User: How does this 72-residue minibinder sit on its target, a polyketide cyclase/dehydrase?

Target: MMRETQSTWQTEHSIETDAAPEVVWAIFREVPSWKSWNSGIETIEVEGPFADGTWFTMKPPGQEAFRSKLVDVRENEGFTDETCVGHLVVRVAHRIERLASGRTRVTYAVDARGPEASEIGPAISADFPEVLASLAALAAEKSS

Starting binder: FEEEVKKRKEKAEVLRKGGAPEAKPLLELVEEYLKEIDDNGYNESARETHELIVFFLAFAFKDLRRWREENR

Predicted starting complex, target first:
Amino acid sequence: MMRETQSTWQTEHSIETDAAPEVVWAIFREVPSWKSWNSGIETIEVEGPFADGTWFTMKPPGQEAFRSKLVDVRENEGFTDETCVGHLVVRVAHRIERLASGRTRVTYAVDARGPEASEIGPAISADFPEVLASLAALAAEKSS
Amino acid sequence: FEEEVKKRKEKAEVLRKGGAPEAKPLLELVEEYLKEIDDNGYNESARETHELIVFFLAFAFKDLRRWREENR
């Protein structure tokens, strides 16, 4: 009974690219430019350096903005953003992995915990295949 | 405040009429919010539900637009 009062929802999406991890990382750290390849962003304002503990405010097209915190920022390896809404905690990890083939895998992984996690998680991640495809295209362009 | 919730309910109804899967949980949150206020007045629980509605809306219309384009 008590175990069932806490909701957890997880998903992940990945794409592979010939671009080096450093190219993907350079795209990630240029936060003001995210709106140029991520159509889910109308405006975004980062409140400090691209590092653990820095907050940013992101406004989706036509909707109210929300505030998230950067956590687990690791150069050339990825970062996680964390959003807390009451007791709901949503973390989106953005991982960069060099594969044995020499290609790079980029993964967006959602971990949502708390009230409405299983309902909001799908909405958050619905555009991840499109966003990852756009990111990979930009990374390939910058590698040429 | 109450006008903001009315506007958000109207947005959720647009999603429902368009067949968006996000509409049902969003409308349920709006109903929960209004019931909490009617039963117990504005309190911490109502505030948290309201914040969830706002957060849910941040993603829901993006999905409706894409859905409409795919099903035009």

Model: Its third helix supplies most of the interface. Binder Phe55, Phe56 and Phe59 cover a largely hydrophobic target patch that includes Phe66, Leu88, Ile120 and Ile124. Around it, binder Arg8 and Lys62 form salt bridges with target Glu64 and Asp127, respectively. All structures and changes in binding here are computed, not measured.

User: What happens in the first trial, with alanine in place of Lys24?

Model: Lys24, on the binder's second helix, has no stable contact with the target. Predicted affinity is essentially unchanged. Alanine makes no contact either, and the starting design remains the running best.

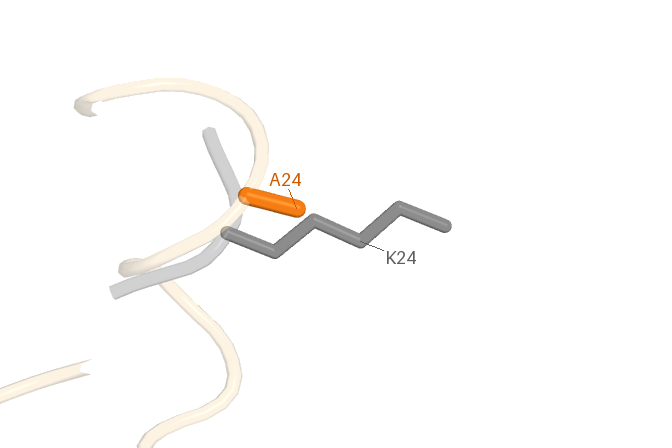
Alanine (orange) in place of Lys24 (gray), with no target residue near enough to appear in blue. In every panel, a dashed line is a polar contact in that particular model; the text counts only contacts that most of the models share.

User: And valine in place of Phe56?

Model: The ring rests against target Glu119 and Ile120. Valine is expected to reduce affinity. No reliable bound arrangement emerges; perhaps this short, branched side chain cannot reach far enough, or suits the helix poorly.

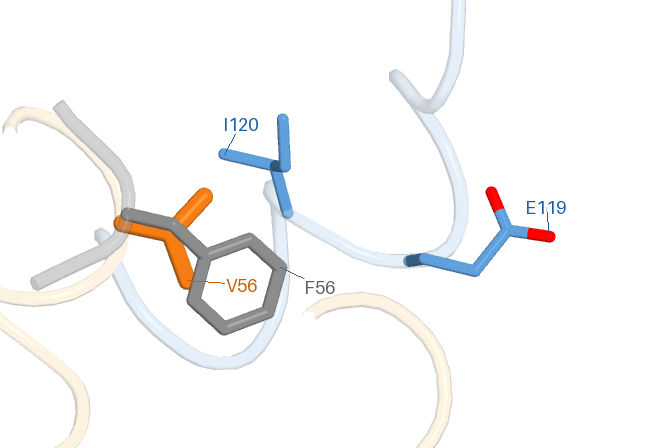
Valine in place of Phe56, beside target Glu119 and Ile120.

User: What about leucine in place of Phe56?

Model: Replacing the same ring this way comes out level with the running best, so it is not kept. Leucine loses target Glu119 but still meets Ile120, suggesting that hydrophobic reach matters more than aromaticity.

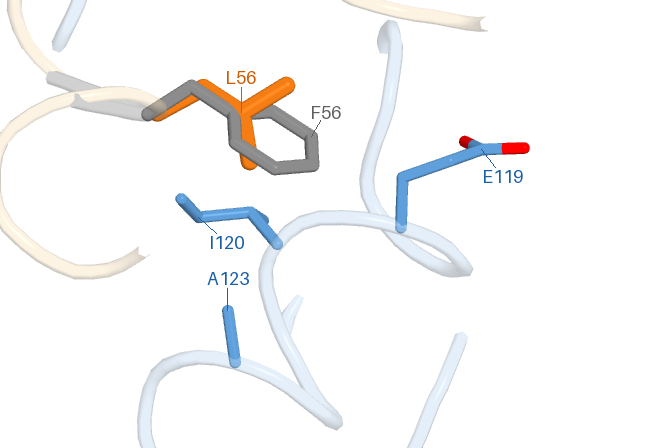
Leucine in place of Phe56, with target Glu119, Ile120 and Ala123.

User: Alanine in place of Lys17?

Model: Lys17, on the first helix, makes no lasting target contact. The prediction hardly moves, and lysine stays. Alanine is also out of contact, which probably explains the indifference.

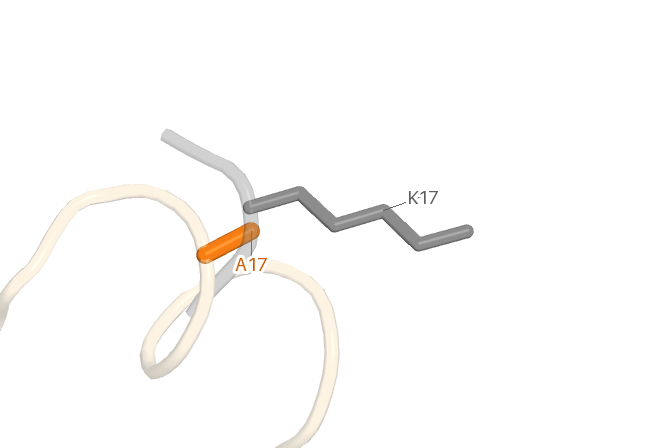
Alanine in place of Lys17, with no target residue nearby.

User: How about histidine in place of Arg66?

Model: This third-helix arginine only grazes target Glu130. The mutation scores about even and is set aside. Histidine finds no steady partner, but there was apparently little to lose.

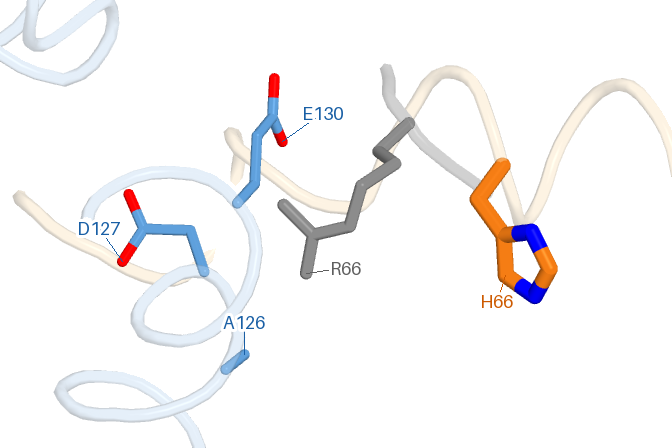
Histidine in place of Arg66, near target Ala126, Asp127 and Glu130.

User: And glycine in place of Asn43?

Model: Asn43 lies in the loop between the second and third helices, without a stable target contact. Glycine is expected to enhance affinity greatly, and this becomes the running best. It makes no contact itself, but binder Leu26 now meets target Glu119, Ile120 and Ala123, while binder Glu32 no longer sits near the like charge of target Glu116. Binder Pro25 and Phe56 leave target Glu119. Glycine allows unusual backbone angles, so it may let the helices settle differently.

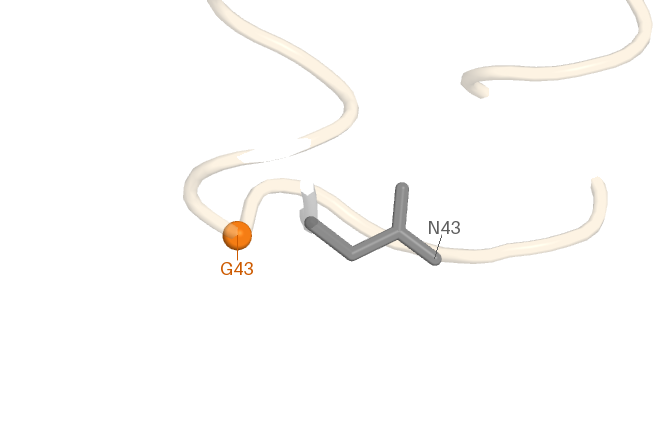
Glycine in place of Asn43, with the old binder overlaid on the new pose and no target residue nearby.

User: Building on that, what does histidine in place of Leu57 do?

Model: Leu57, on the third helix, just brushes target Gln63. The variant comes out behind in the prediction. Histidine brushes the same residue, so local contacts do not explain it, though elsewhere binder Phe55 loses target Ile124.

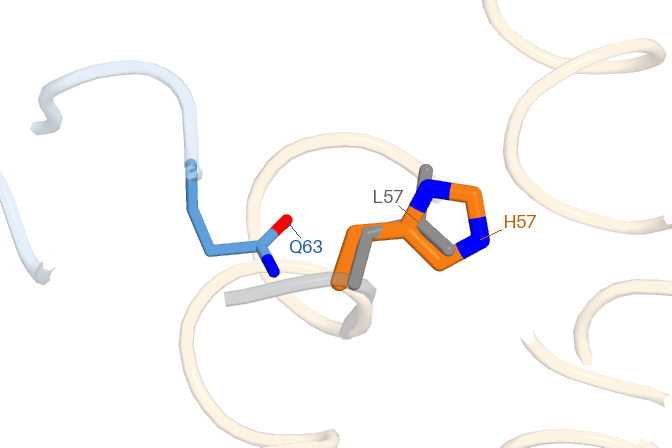
Histidine in place of Leu57, beside target Gln63.

User: Arginine in place of Phe61?

Model: This third-helix ring lies against target Gln63. Arginine scores far below the running best. It holds no steady contact, and binder Leu26 loses all three target partners. The ring may help set the binder's orientation in a way a flexible, charged chain cannot.

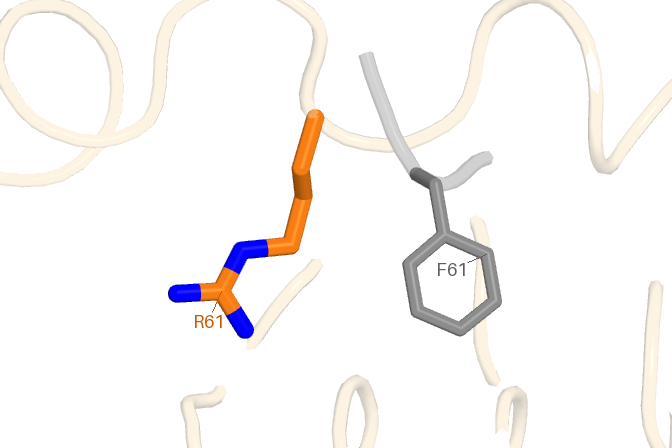
Arginine in place of Phe61, with the old binder overlaid on the new pose and no target residue nearby.

User: What about asparagine in place of Phe56?

Model: In the running best, Phe56 touches target Glu116 and Ile120. A large drop in affinity is predicted, and the binder cannot be placed with confidence. A short polar group probably covers target Ile120 poorly, consistent with leucine being tolerated and valine falling short.

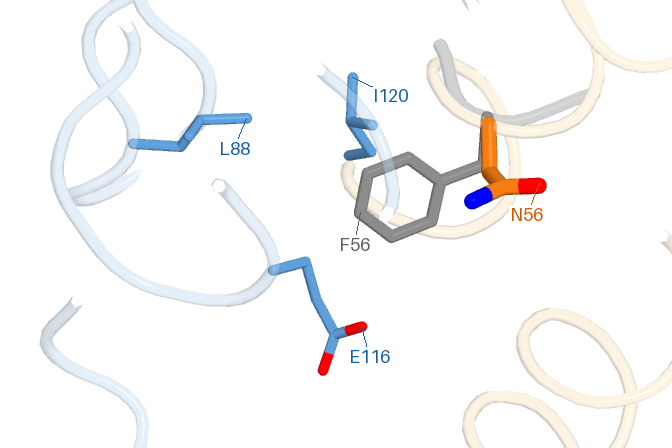
Asparagine in place of Phe56, with target Leu88, Glu116 and Ile120.

User: And isoleucine in place of Arg65?

Model: From the third helix, Arg65 leans on target Pro61 and hydrogen-bonds to its backbone. Isoleucine comes out far behind in the prediction. It scarcely reaches that proline, and its side chain cannot donate a hydrogen bond, a likely cause of the loss.

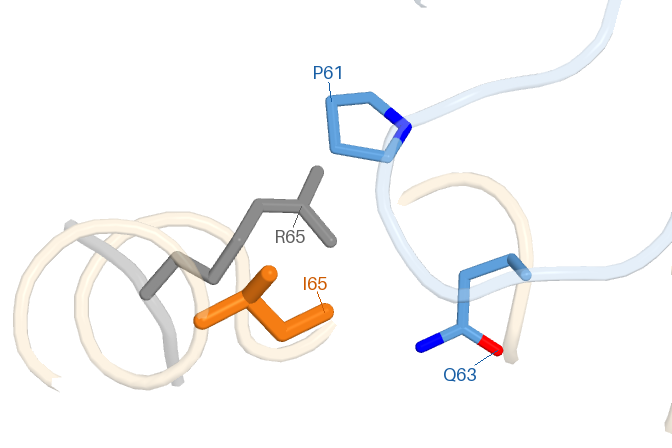
Isoleucine in place of Arg65, near target Pro61 and Gln63.

User: Serine in place of Arg65?

Model: The same contacts with target Pro61 are at stake. Serine is expected to reduce affinity sharply. It makes no stable contact, so polarity alone seems insufficient without arginine's length.

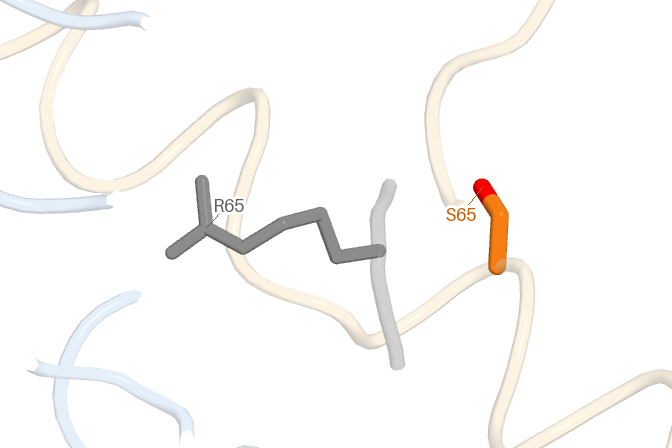
Serine in place of Arg65, with the old binder overlaid on the new pose and no target residue nearby.

User: How does glutamate in place of Ala58 fare?

Model: This small third-helix residue sits against target Pro60. The mutation scores far below the running best. Glutamate touches more of the target, meeting Pro60, Glu64 and Phe66, but that puts a negative charge beside nonpolar groups and another acid. Its charge or bulk may displace the binder, whose Leu26 loses its contacts.

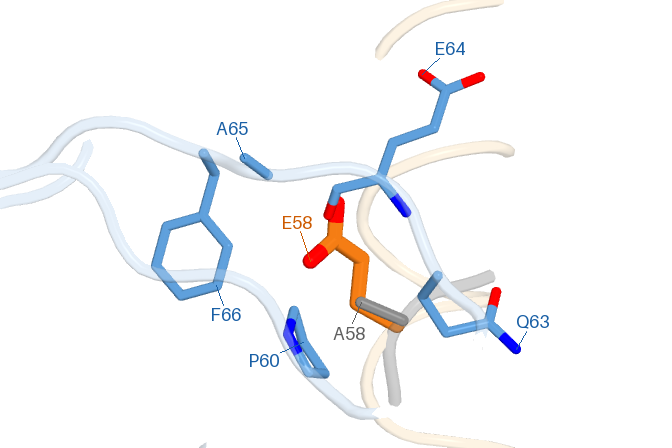
Glutamate in place of Ala58, among target residues including Pro60, Glu64 and Phe66.

User: Alanine in place of Phe55?

Model: Phe55 nestles among target Phe66, Thr83, Leu88, Ile120 and Ile124. Predicted affinity falls steeply, with no dependable bound structure. A methyl group presumably leaves most of this hydrophobic hollow empty.

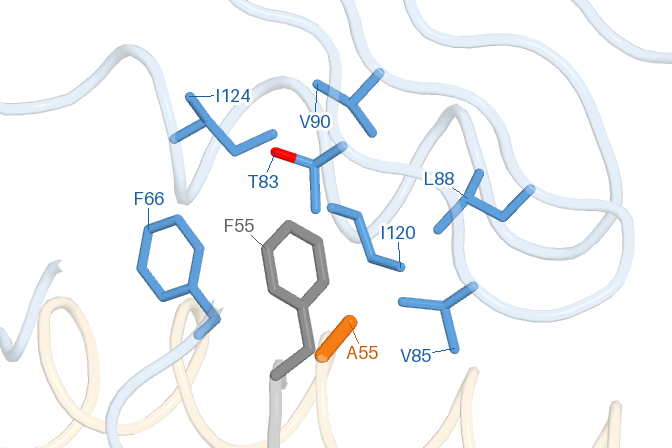
Alanine in place of Phe55, with target residues including Phe66, Leu88, Ile120 and Ile124.

User: And tyrosine in place of Phe61?

Model: Phenylalanine's partner here is target Gln63. Tyrosine comes out behind in the prediction, although it keeps that contact and adds target Pro61. The contacts give no clear reason; the added hydroxyl may be costly to shield from water.

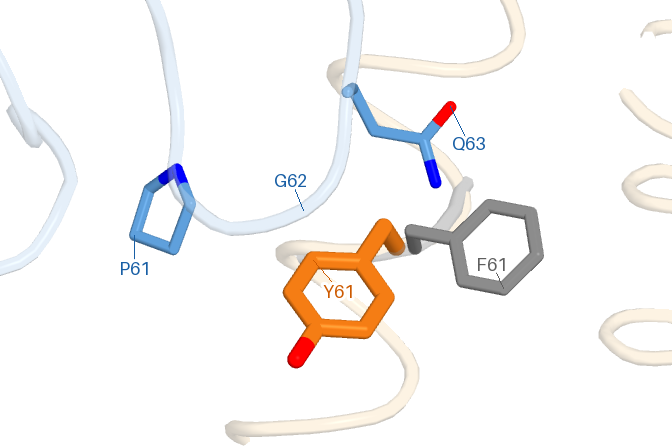
Tyrosine in place of Phe61, beside target Pro61, Gly62 and Gln63.

User: What about serine in place of Leu26?

Model: Leu26 reaches from the second helix to target Glu119, Ile120 and Ala123. Serine is expected to reduce affinity. It only skims target Ala123, and is probably too small and polar to cover this edge of the patch.

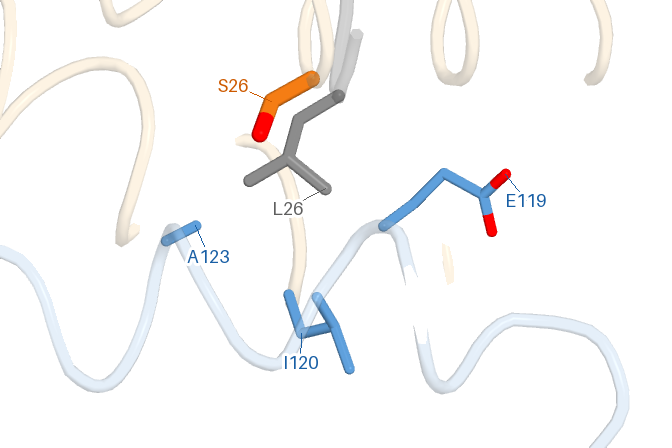
Serine in place of Leu26, with target Glu119, Ile120 and Ala123.

User: Isoleucine in place of Asp63?

Model: This third-helix aspartate makes only glancing contact with target Ala123 and Ala126. Isoleucine scores above the running best and is carried forward alongside Gly43. It settles against target Ala123, while binder Lys11 gains a hydrogen bond to target Gln63 and binder Leu26 gives up Ala123. A nonpolar side chain likely suits that alanine surface better, and removing a negative charge may help beside an acidic target helix.

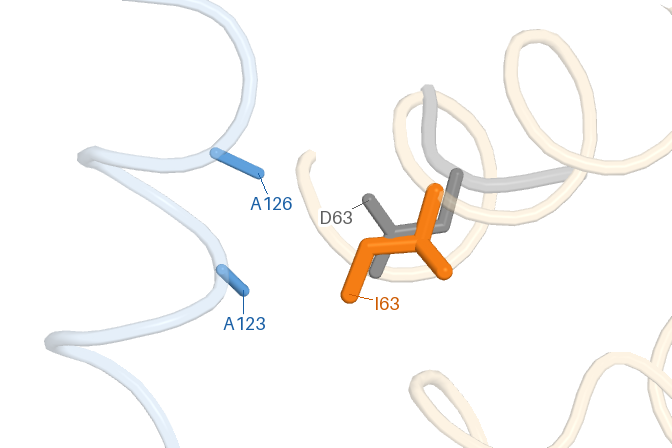
Isoleucine in place of Asp63, near target Ala123 and Ala126.

User: On that design, what does leucine in place of Phe56 do?

Model: Phe56 now touches target Leu88, Glu116 and Ile120. The prediction is about level, so phenylalanine stays. Leucine retains target Glu116 and Ile120, again suggesting that a sufficiently long hydrophobic side chain serves here.

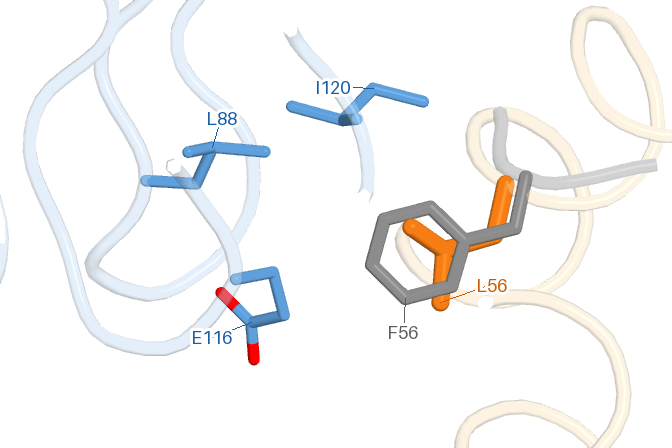
Leucine in place of Phe56, with target Leu88, Glu116 and Ile120.

User: Which design is best overall?

Model: The one with glycine in place of Asn43 and isoleucine in place of Asp63. It comes out far ahead of the start in the prediction, with a confidently modelled interface.

Final binder: FEEEVKKRKEKAEVLRKGGAPEAKPLLELVEEYLKEIDDNGYGESARETHELIVFFLAFAFKILRRWREENR

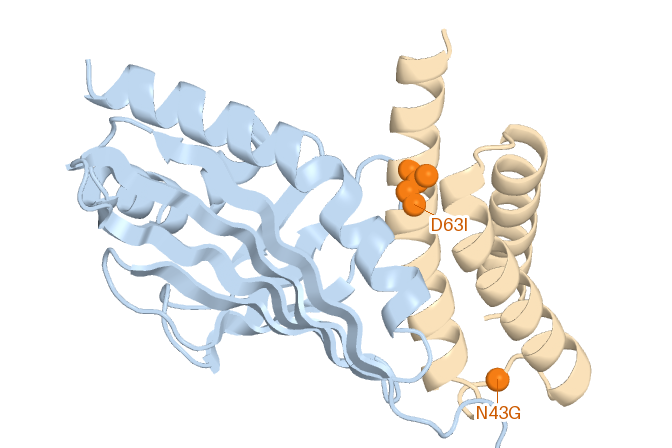
The final complex, with the target pale blue, the binder pale orange and the changed positions, Gly43 and Ile63, as orange spheres.

User: So what does this target want from a binder?

Model: The predictions favor a hydrophobic helical face over target Phe66, Leu88, Ile120 and Ile124. On the binder, that means a large ring at 55, phenylalanine or leucine at 56, and Leu26 and Ile63 along the edge. Binder Phe59 shares this face, though no trial tests it. They also favor small alanine at binder position 58, phenylalanine at 61, arginine at 65 to reach the target backbone, and glycine in the loop at 43. Modelled salt bridges from binder Arg8 and Lys62 line the rim, but their contribution is untested.

They disfavor shrinking the binder's side chains at 26, 55, 56 or 65, histidine at 57, glutamate at 58, and arginine or tyrosine at 61. Extra contacts alone are a poor guide: the side chain's chemistry has to suit the surface it meets.